# Nanobody interface review: ATP synthase subunit delta

The target is ATP synthase subunit delta from a marine sediment metagenome, possibly a single domain of it.

Target sequence: MEKQKIIEDVFDKALEIILKLNVKEYHNFIKKLILDNIEIGDETIFIGSSDQRKISESFIEDINKELKSKGEKGVLKLSVSYLPIKGGVVIGYGKIRKNISLELLLKNVREESEMQISKDLFN

Starting nanobody, numbered sequentially like the target: EVQLQASGGGLVQAGGSLRLSCAASRSLSDFDALGWYRQAPGKQRELVASIVRGFGPSYPDSVKGRFAISRDNAENTVYLQMNSLKPEDTAVYYCNTQLDLRREFWGQGTQVTVSS

Every structure and outcome here comes from computation, and no affinity has been measured.

## CDR2 and the CDR3 tip

The first design puts aspartate in place of the binder's Phe55 and asparagine in place of Gly56. Predicted affinity falls sharply. Phe55 originally rests against target Leu83 and Pro84, while Gly56 only grazes Pro84. The variant has no reliable pose. A charged carboxylate is plausibly a poor substitute for a ring on this nonpolar patch, though either change could be responsible.

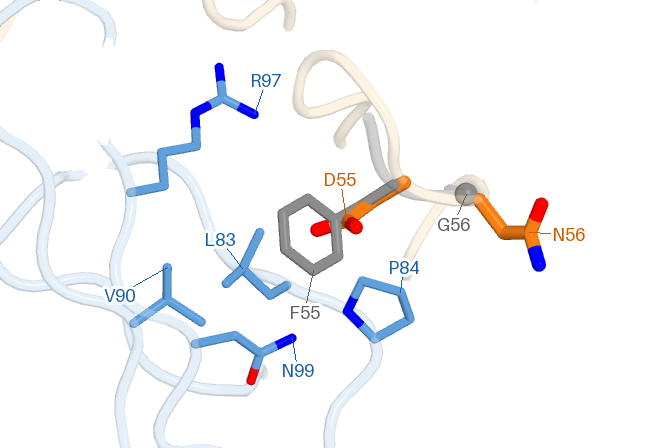
Aspartate at 55 and asparagine at 56, overlaid on the earlier pose near target Leu83 and Pro84, with old side chains gray, new ones orange and target residues blue. Each close-up shows one of several predicted models, with close polar atoms joined by dashes; the description keeps to bonds found in a majority of the models.

With valine in place of Pro57 and isoleucine in place of Leu101, the nanobody is much less likely to bind, by the model. Pro57 lies at the margin, near target Pro84. Leu101 is more central: its backbone hydrogen-bonds to target Thr44, and it packs against Phe46, Gly92, Gly94 and Arg97. Both changes keep nonpolar character, so the old contacts do not explain why no convincing pose emerges.

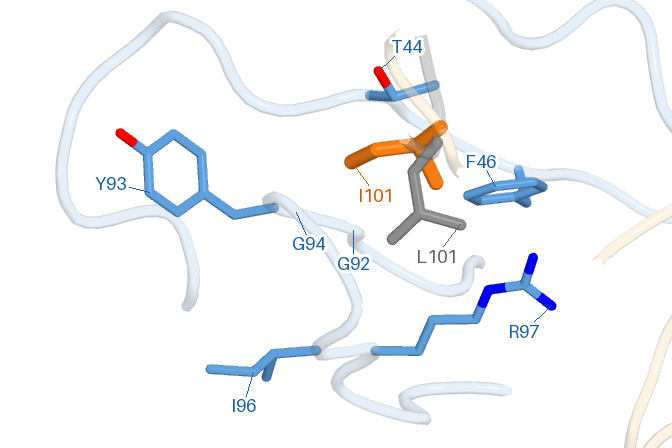
Isoleucine at 101 beside target Thr44, Phe46, Gly92 and Arg97.

Tyrosine in place of Phe55, again with isoleucine in place of Leu101, also brings a large fall in predicted affinity. The model cannot place this variant with confidence. Tyrosine adds a hydroxyl to the ring that meets target Leu83 and Pro84, and isoleucine moves a branch closer to the backbone. Neither is tested alone.

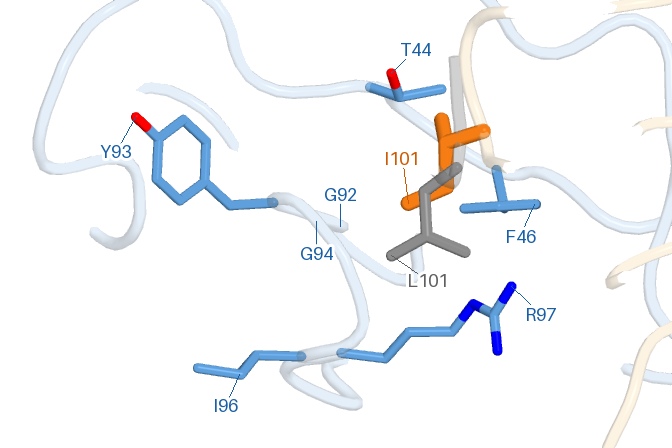
Isoleucine at 101 with target Phe46, Gly92, Gly94 and Arg97.

The next design has threonine in place of both Ser50 and Val52, and predicted affinity drops steeply. In the starting design, Ser50 hydrogen-bonds to the backbone of target Tyr82, and Val52 sits against target Phe46, Ser81 and Leu83. No dependable pose remains. An extra methyl at 50 may disturb the hydrogen bond, or a hydroxyl at 52 may be costly to bury.

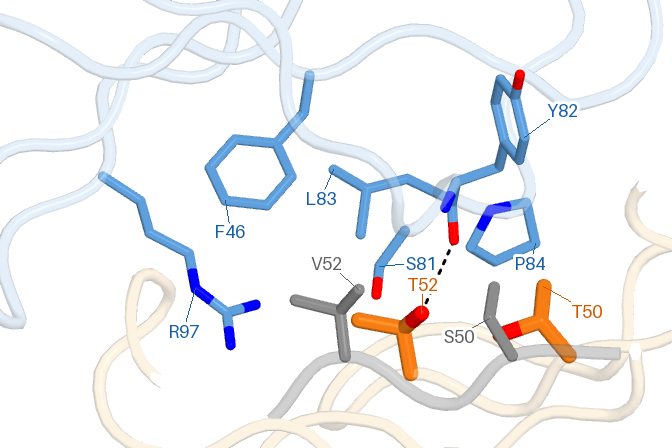
Threonines at 50 and 52 near target Phe46, Ser81, Tyr82 and Leu83.

## Around target Lys77 and Arg97

Valine in place of Pro57 is now paired with aspartate in place of Glu104. Predicted affinity rises, and this becomes the working design. The shorter acid keeps the salt bridge to target Lys77 but gives up packing on Val80. Val57 stays as peripheral as the proline, and binder Val52 loses contact with target Phe46. These contacts do not account for the gain, and neither change can claim it alone.

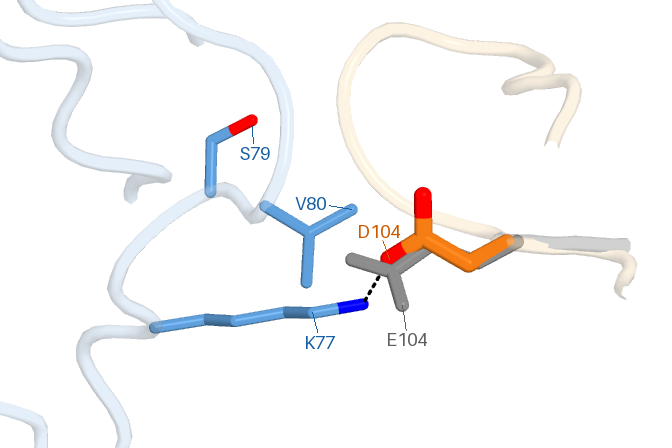
Aspartate at 104 with target Lys77, Ser79 and Val80.

Arginine in place of Gly54 and glycine in place of Asp100 make binding far less likely, by the model. The original residues only brush the target, at Arg97 and Gly94 respectively, yet the variant finds no reliable pose. The new arginine could be repelled by target Arg97, and exchanging glycines may alter the shapes both loops can adopt.

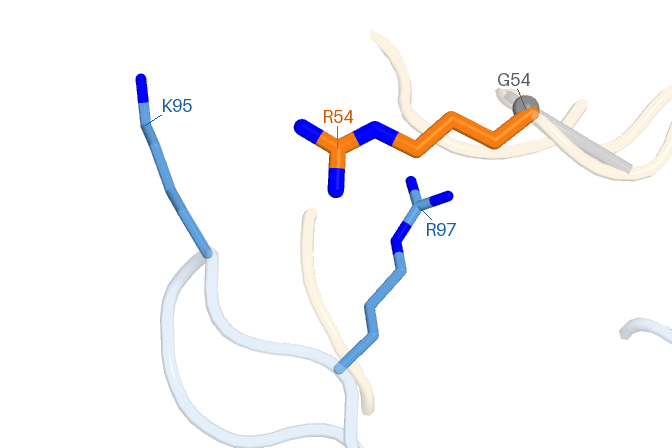
Arginine at 54, overlaid on the earlier pose near target Lys95 and Arg97.

With asparagine in place of Ser50 and isoleucine in place of Val52, predicted affinity is essentially unchanged, so the working design stays. Asn50 preserves the hydrogen bond to the backbone of target Tyr82 but loses the packing that serine makes there. Ile52 keeps target Leu83 and also reaches Ser81. This pocket apparently accepts a little more bulk when each position keeps its polar or nonpolar character.

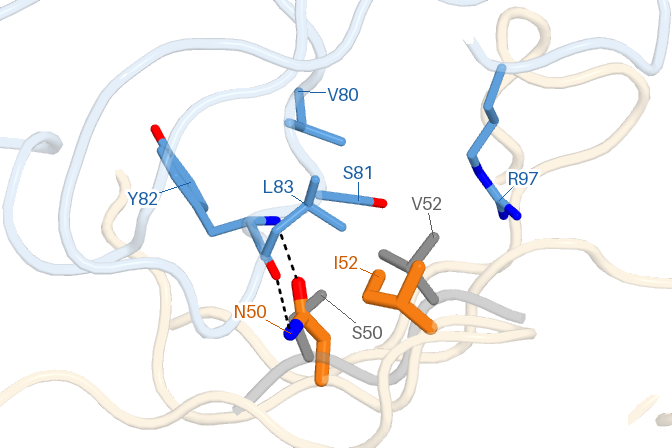
Asparagine at 50 and isoleucine at 52 beside target Ser81, Tyr82 and Leu83.

Isoleucine in place of Asn96 and valine in place of Leu101 leave predicted affinity about level, and neither is carried forward. Position 96 remains at the fringe of target Val80 and Ser81. Val101 holds the backbone hydrogen bond to target Thr44 and the packing on Phe46 and Gly92, trading Lys95 and Arg97 for packing on Thr44 and Tyr93. Binder Asp104 gains contact with target Val80, while binder Arg53 and Arg102 lose their backbone hydrogen bonds to target Arg97 and Lys77. The gains and losses may cancel.

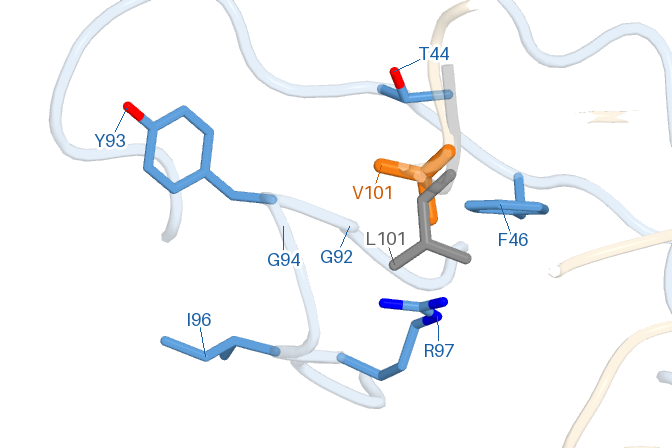
Valine at 101 among target Thr44, Phe46, Gly92 and Tyr93.

Predicted affinity falls heavily with serine in place of Asp100 and asparagine in place of Arg102. In the working design, Asp100 has little target contact. Arg102 hydrogen-bonds to the backbones of target Asp42, Glu43 and Val75 and lies along Lys77. Asparagine has neither that reach nor that charge, which may be why no credible pose appears, although Asp100 could also support the loop.

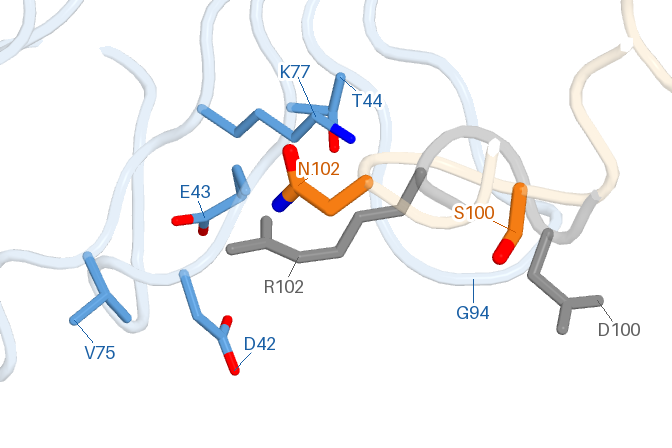
Serine at 100 and asparagine at 102, overlaid on the earlier pose near target Asp42, Glu43, Val75 and Lys77.

A design with tyrosine in place of Asp32, in CDR1, and glutamine in place of the binder's Arg53 is much less likely to bind, by the model. Asp32 sits just within reach of target Arg97. Binder Arg53 hydrogen-bonds to that residue through its backbone, despite their like charges. Glutamine should relieve the repulsion, but tyrosine removes a nearby negative charge, and the pair yields no settled pose.

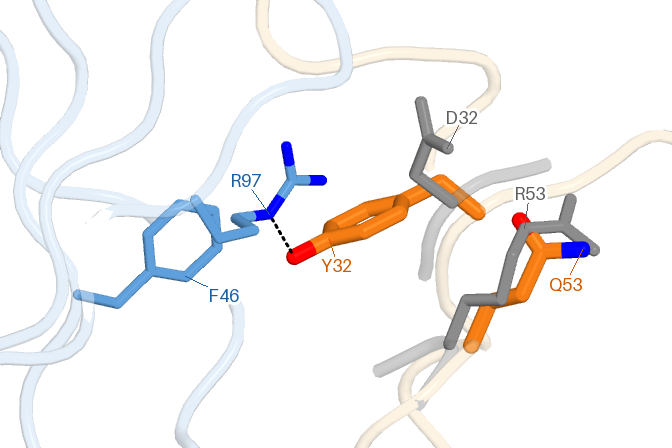
Tyrosine at 32 and glutamine at 53 near target Phe46 and Arg97.

Glycine in place of the binder's Arg53, together with threonine in place of Asp100, sends predicted affinity far down. Again the pose is undetermined. Glycine removes the like charge near target Arg97 but may loosen the backbone that bonds to it. Every design lacking Asp100 so far has fared badly, which hints at a structural role, though each carries a second change.

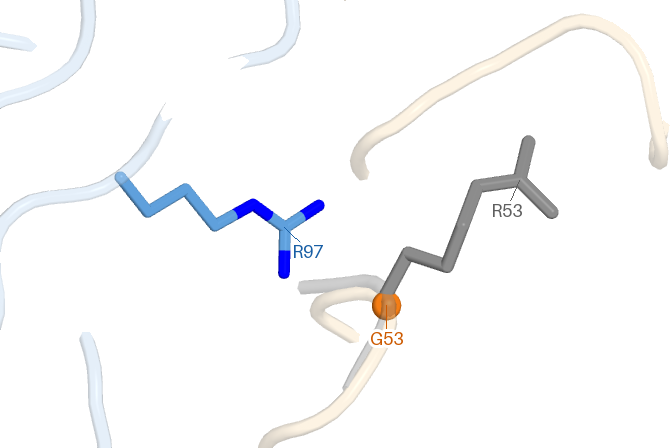
Glycine at 53, overlaid on the earlier pose beside target Arg97.

## Target Tyr82 to Pro84 and the Phe46 surface

With arginine in place of Ser50 and asparagine in place of Ser58, predicted affinity falls a long way. Both serines work at close range: Ser50 bonds to the backbone of target Tyr82, while Ser58 bonds to target Ser49 and the Leu83 backbone and packs against Leu83 and Pro84. The variant cannot be docked convincingly, perhaps because larger side chains crowd this close approach.

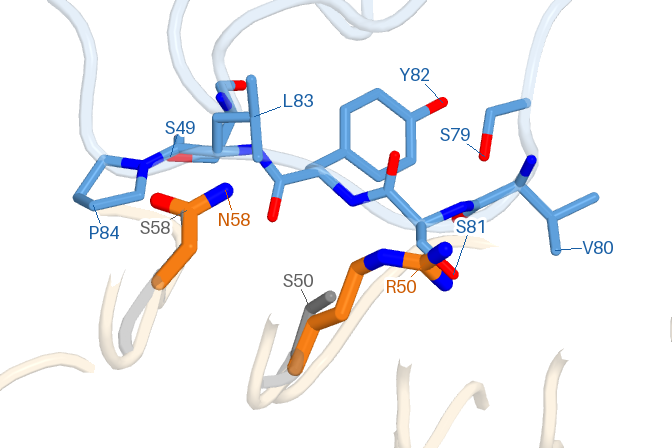
Arginine at 50 and asparagine at 58, overlaid on the earlier pose by target Ser49, Tyr82, Leu83 and Pro84.

Tyrosine in place of Val52 and glutamine in place of Leu101 cause a large drop in predicted affinity. Tyr52 extends beyond target Leu83 to Phe46, Ser81 and Arg97. Gln101 adds hydrogen bonds to target Arg97 and the backbones of Gly94 and Ile96, but no longer packs on Gly92 or Lys95. Elsewhere, binder Asp104 gains target Val80, Ser58 and Arg102 lose their bonds to the backbones of target Leu83 and Glu43, and Gln98 leaves target Phe46. The new contacts may not repay the burial of polar groups and the disturbance of established bonds.

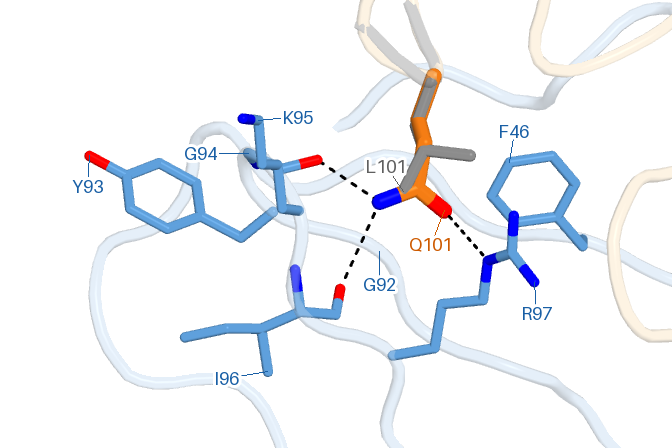
Glutamine at 101 with target Phe46, Gly94, Ile96 and Arg97.

## CDR3 and its neighbors

Serine in place of Arg102, with glutamate in place of Asp104, leaves the nanobody far less likely to bind, by the model. No trustworthy pose results. Glutamate already pairs with target Lys77 in the starting design, so the likelier cause is the serine, which is too short to span the backbones of target Asp42, Glu43 and Val75.

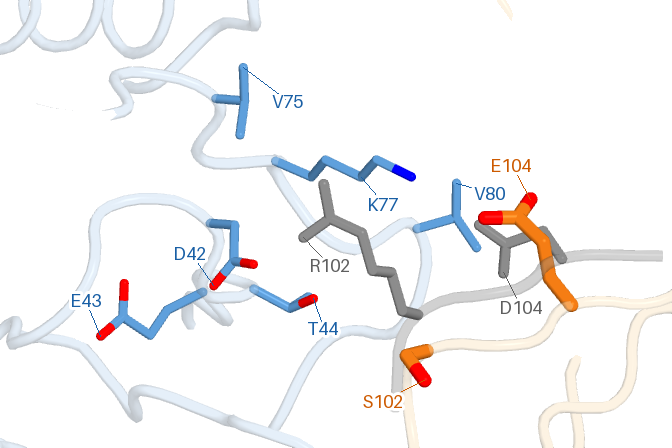
Serine at 102 and glutamate at 104 near target Asp42, Glu43, Val75 and Lys77.

Isoleucine in place of both Asn96 and Leu101 raises predicted affinity, and this becomes the working design. Ile96 hardly meets target Val80 and Ser81. Ile101 retains the backbone bond to target Thr44 and the packing on Phe46, Gly92 and Arg97, exchanging Lys95 for packing on Thr44. Binder Asp104 picks up target Val80, while Gln98 leaves target Phe46 and binder Arg53 and Arg102 lose their backbone bonds to target Arg97 and Lys77.

The earlier design with Ile96 and Val101 differs only at 101, so isoleucine is favored over valine here, possibly because it still reaches target Arg97. Ile101 also appears in designs that fare badly, so its value seems to depend on the surrounding sequence.

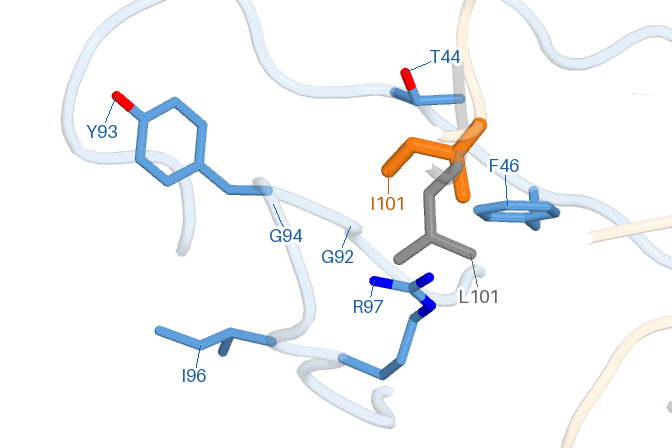
Isoleucine at 101 against target Thr44, Phe46, Gly92 and Arg97.

With proline in place of Val57 and alanine in place of Gln98, predicted affinity falls markedly. Position 57 stays marginal, but Ala98 loses the hydrogen bond to target Ser79 and makes no lasting contact. Binder Ile101 also loses its bond to target Thr44, and Phe55 shifts from target Arg97 to Pro84. Val52 regains target Phe46 and Arg102 its backbone bond to target Lys77, evidently without compensating. Gln98 may help position CDR3, though the proline could contribute to the loss.

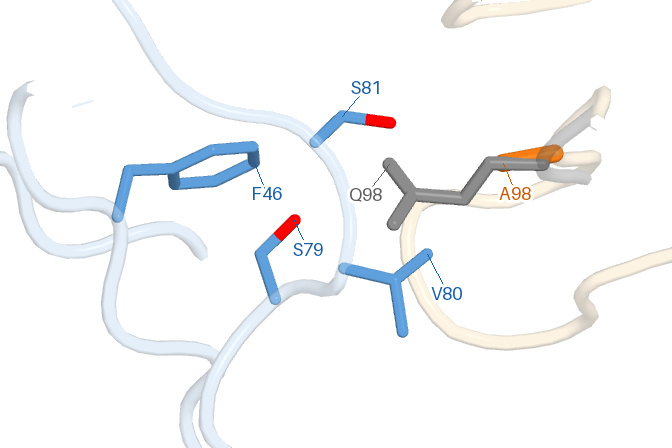
Alanine at 98 near target Phe46, Ser79, Val80 and Ser81.

Glutamate in place of Phe55 and tyrosine in place of Ile101 make the design much less likely to bind, by the model. In the working design, Phe55 covers target Leu83, Val90 and Arg97, and Ile101 fits against the target surface around Phe46 and Gly92. The variant has no well-defined pose. An acid may suit the first patch poorly, and a ring may be too bulky for the second.

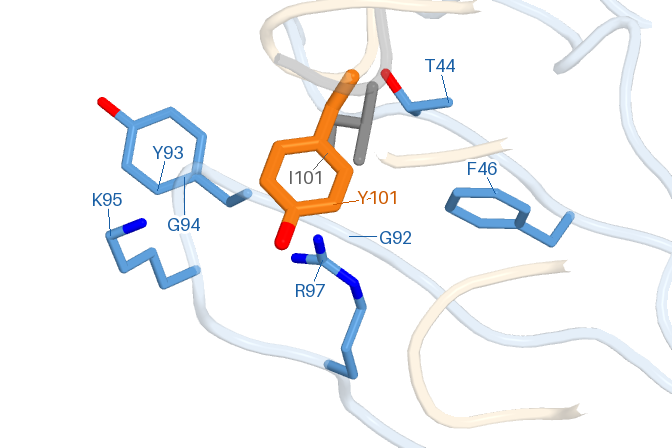
Tyrosine at 101, overlaid on the earlier pose by target Thr44, Phe46, Gly92 and Arg97.

Methionine in place of Val52 and tryptophan in place of Gly56 lower predicted affinity greatly. Val52 nestles against target Ser81 and Leu83, and Gly56 skims Pro84. The model offers no firm placement for the variant. Added bulk could obstruct the approach, or CDR2 may need glycine's backbone freedom.

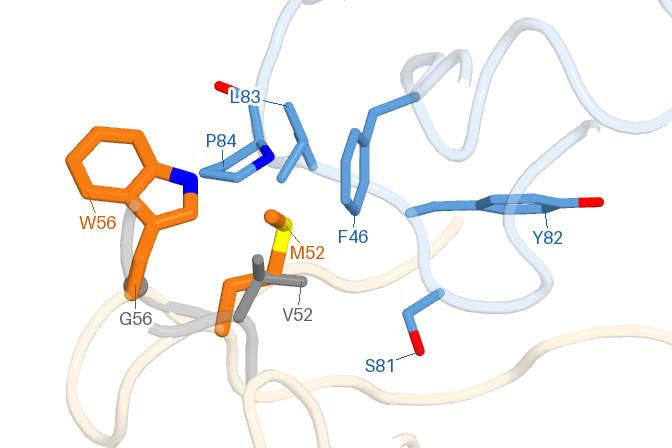
Methionine at 52 and tryptophan at 56, overlaid on the earlier pose near target Ser81, Leu83 and Pro84.

## The whole interface

The best design overall carries Val57, Ile96, Ile101 and Asp104. Its predicted affinity is far above that of the starting nanobody, and its modelled interface is moderately confident.

Final sequence: EVQLQASGGGLVQAGGSLRLSCAASRSLSDFDALGWYRQAPGKQRELVASIVRGFGVSYPDSVKGRFAISRDNAENTVYLQMNSLKPEDTAVYYCITQLDIRRDFWGQGTQVTVSS

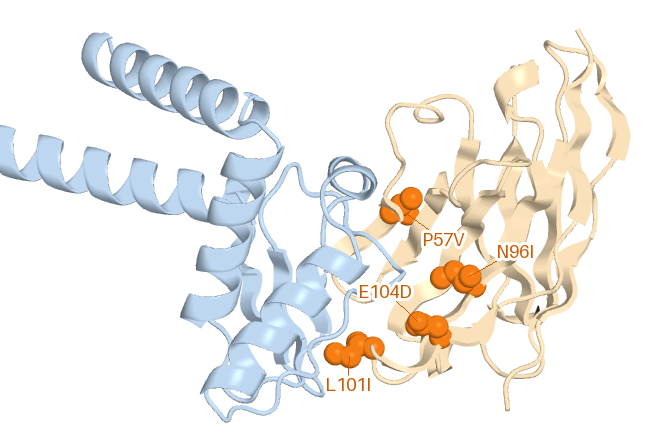
The final complex, with the target pale blue, the binder pale orange and the changed side chains shown as orange spheres.

In CDR3, the predictions favor a branched aliphatic residue at 101, with isoleucine the best tried in the final context, against target Thr44, Phe46, Gly92 and Arg97. They also favor arginine at 102 to reach the target backbone at Asp42, Glu43 and Val75, an acid at 104 for target Lys77, and glutamine at 98 for target Ser79.

In CDR2, they favor small polar residues at 50 and 58 for the backbone of target Tyr82 and Leu83, valine or isoleucine at 52, and phenylalanine at 55. The framework completes the modelled interface: binder Tyr37 meets target Val80, Leu47 meets target Gln52 and Tyr82, and Glu46 forms a salt bridge with the target's Arg53.

The predictions weigh against acids at 55, large side chains at 50, 52 and 56, glutamine or tyrosine at 101, and short residues at 102. They also give reason to keep the binder's Arg53, Gly54, Gly56 and Asp100. All of these preferences come from paired changes, so each single position remains an inference.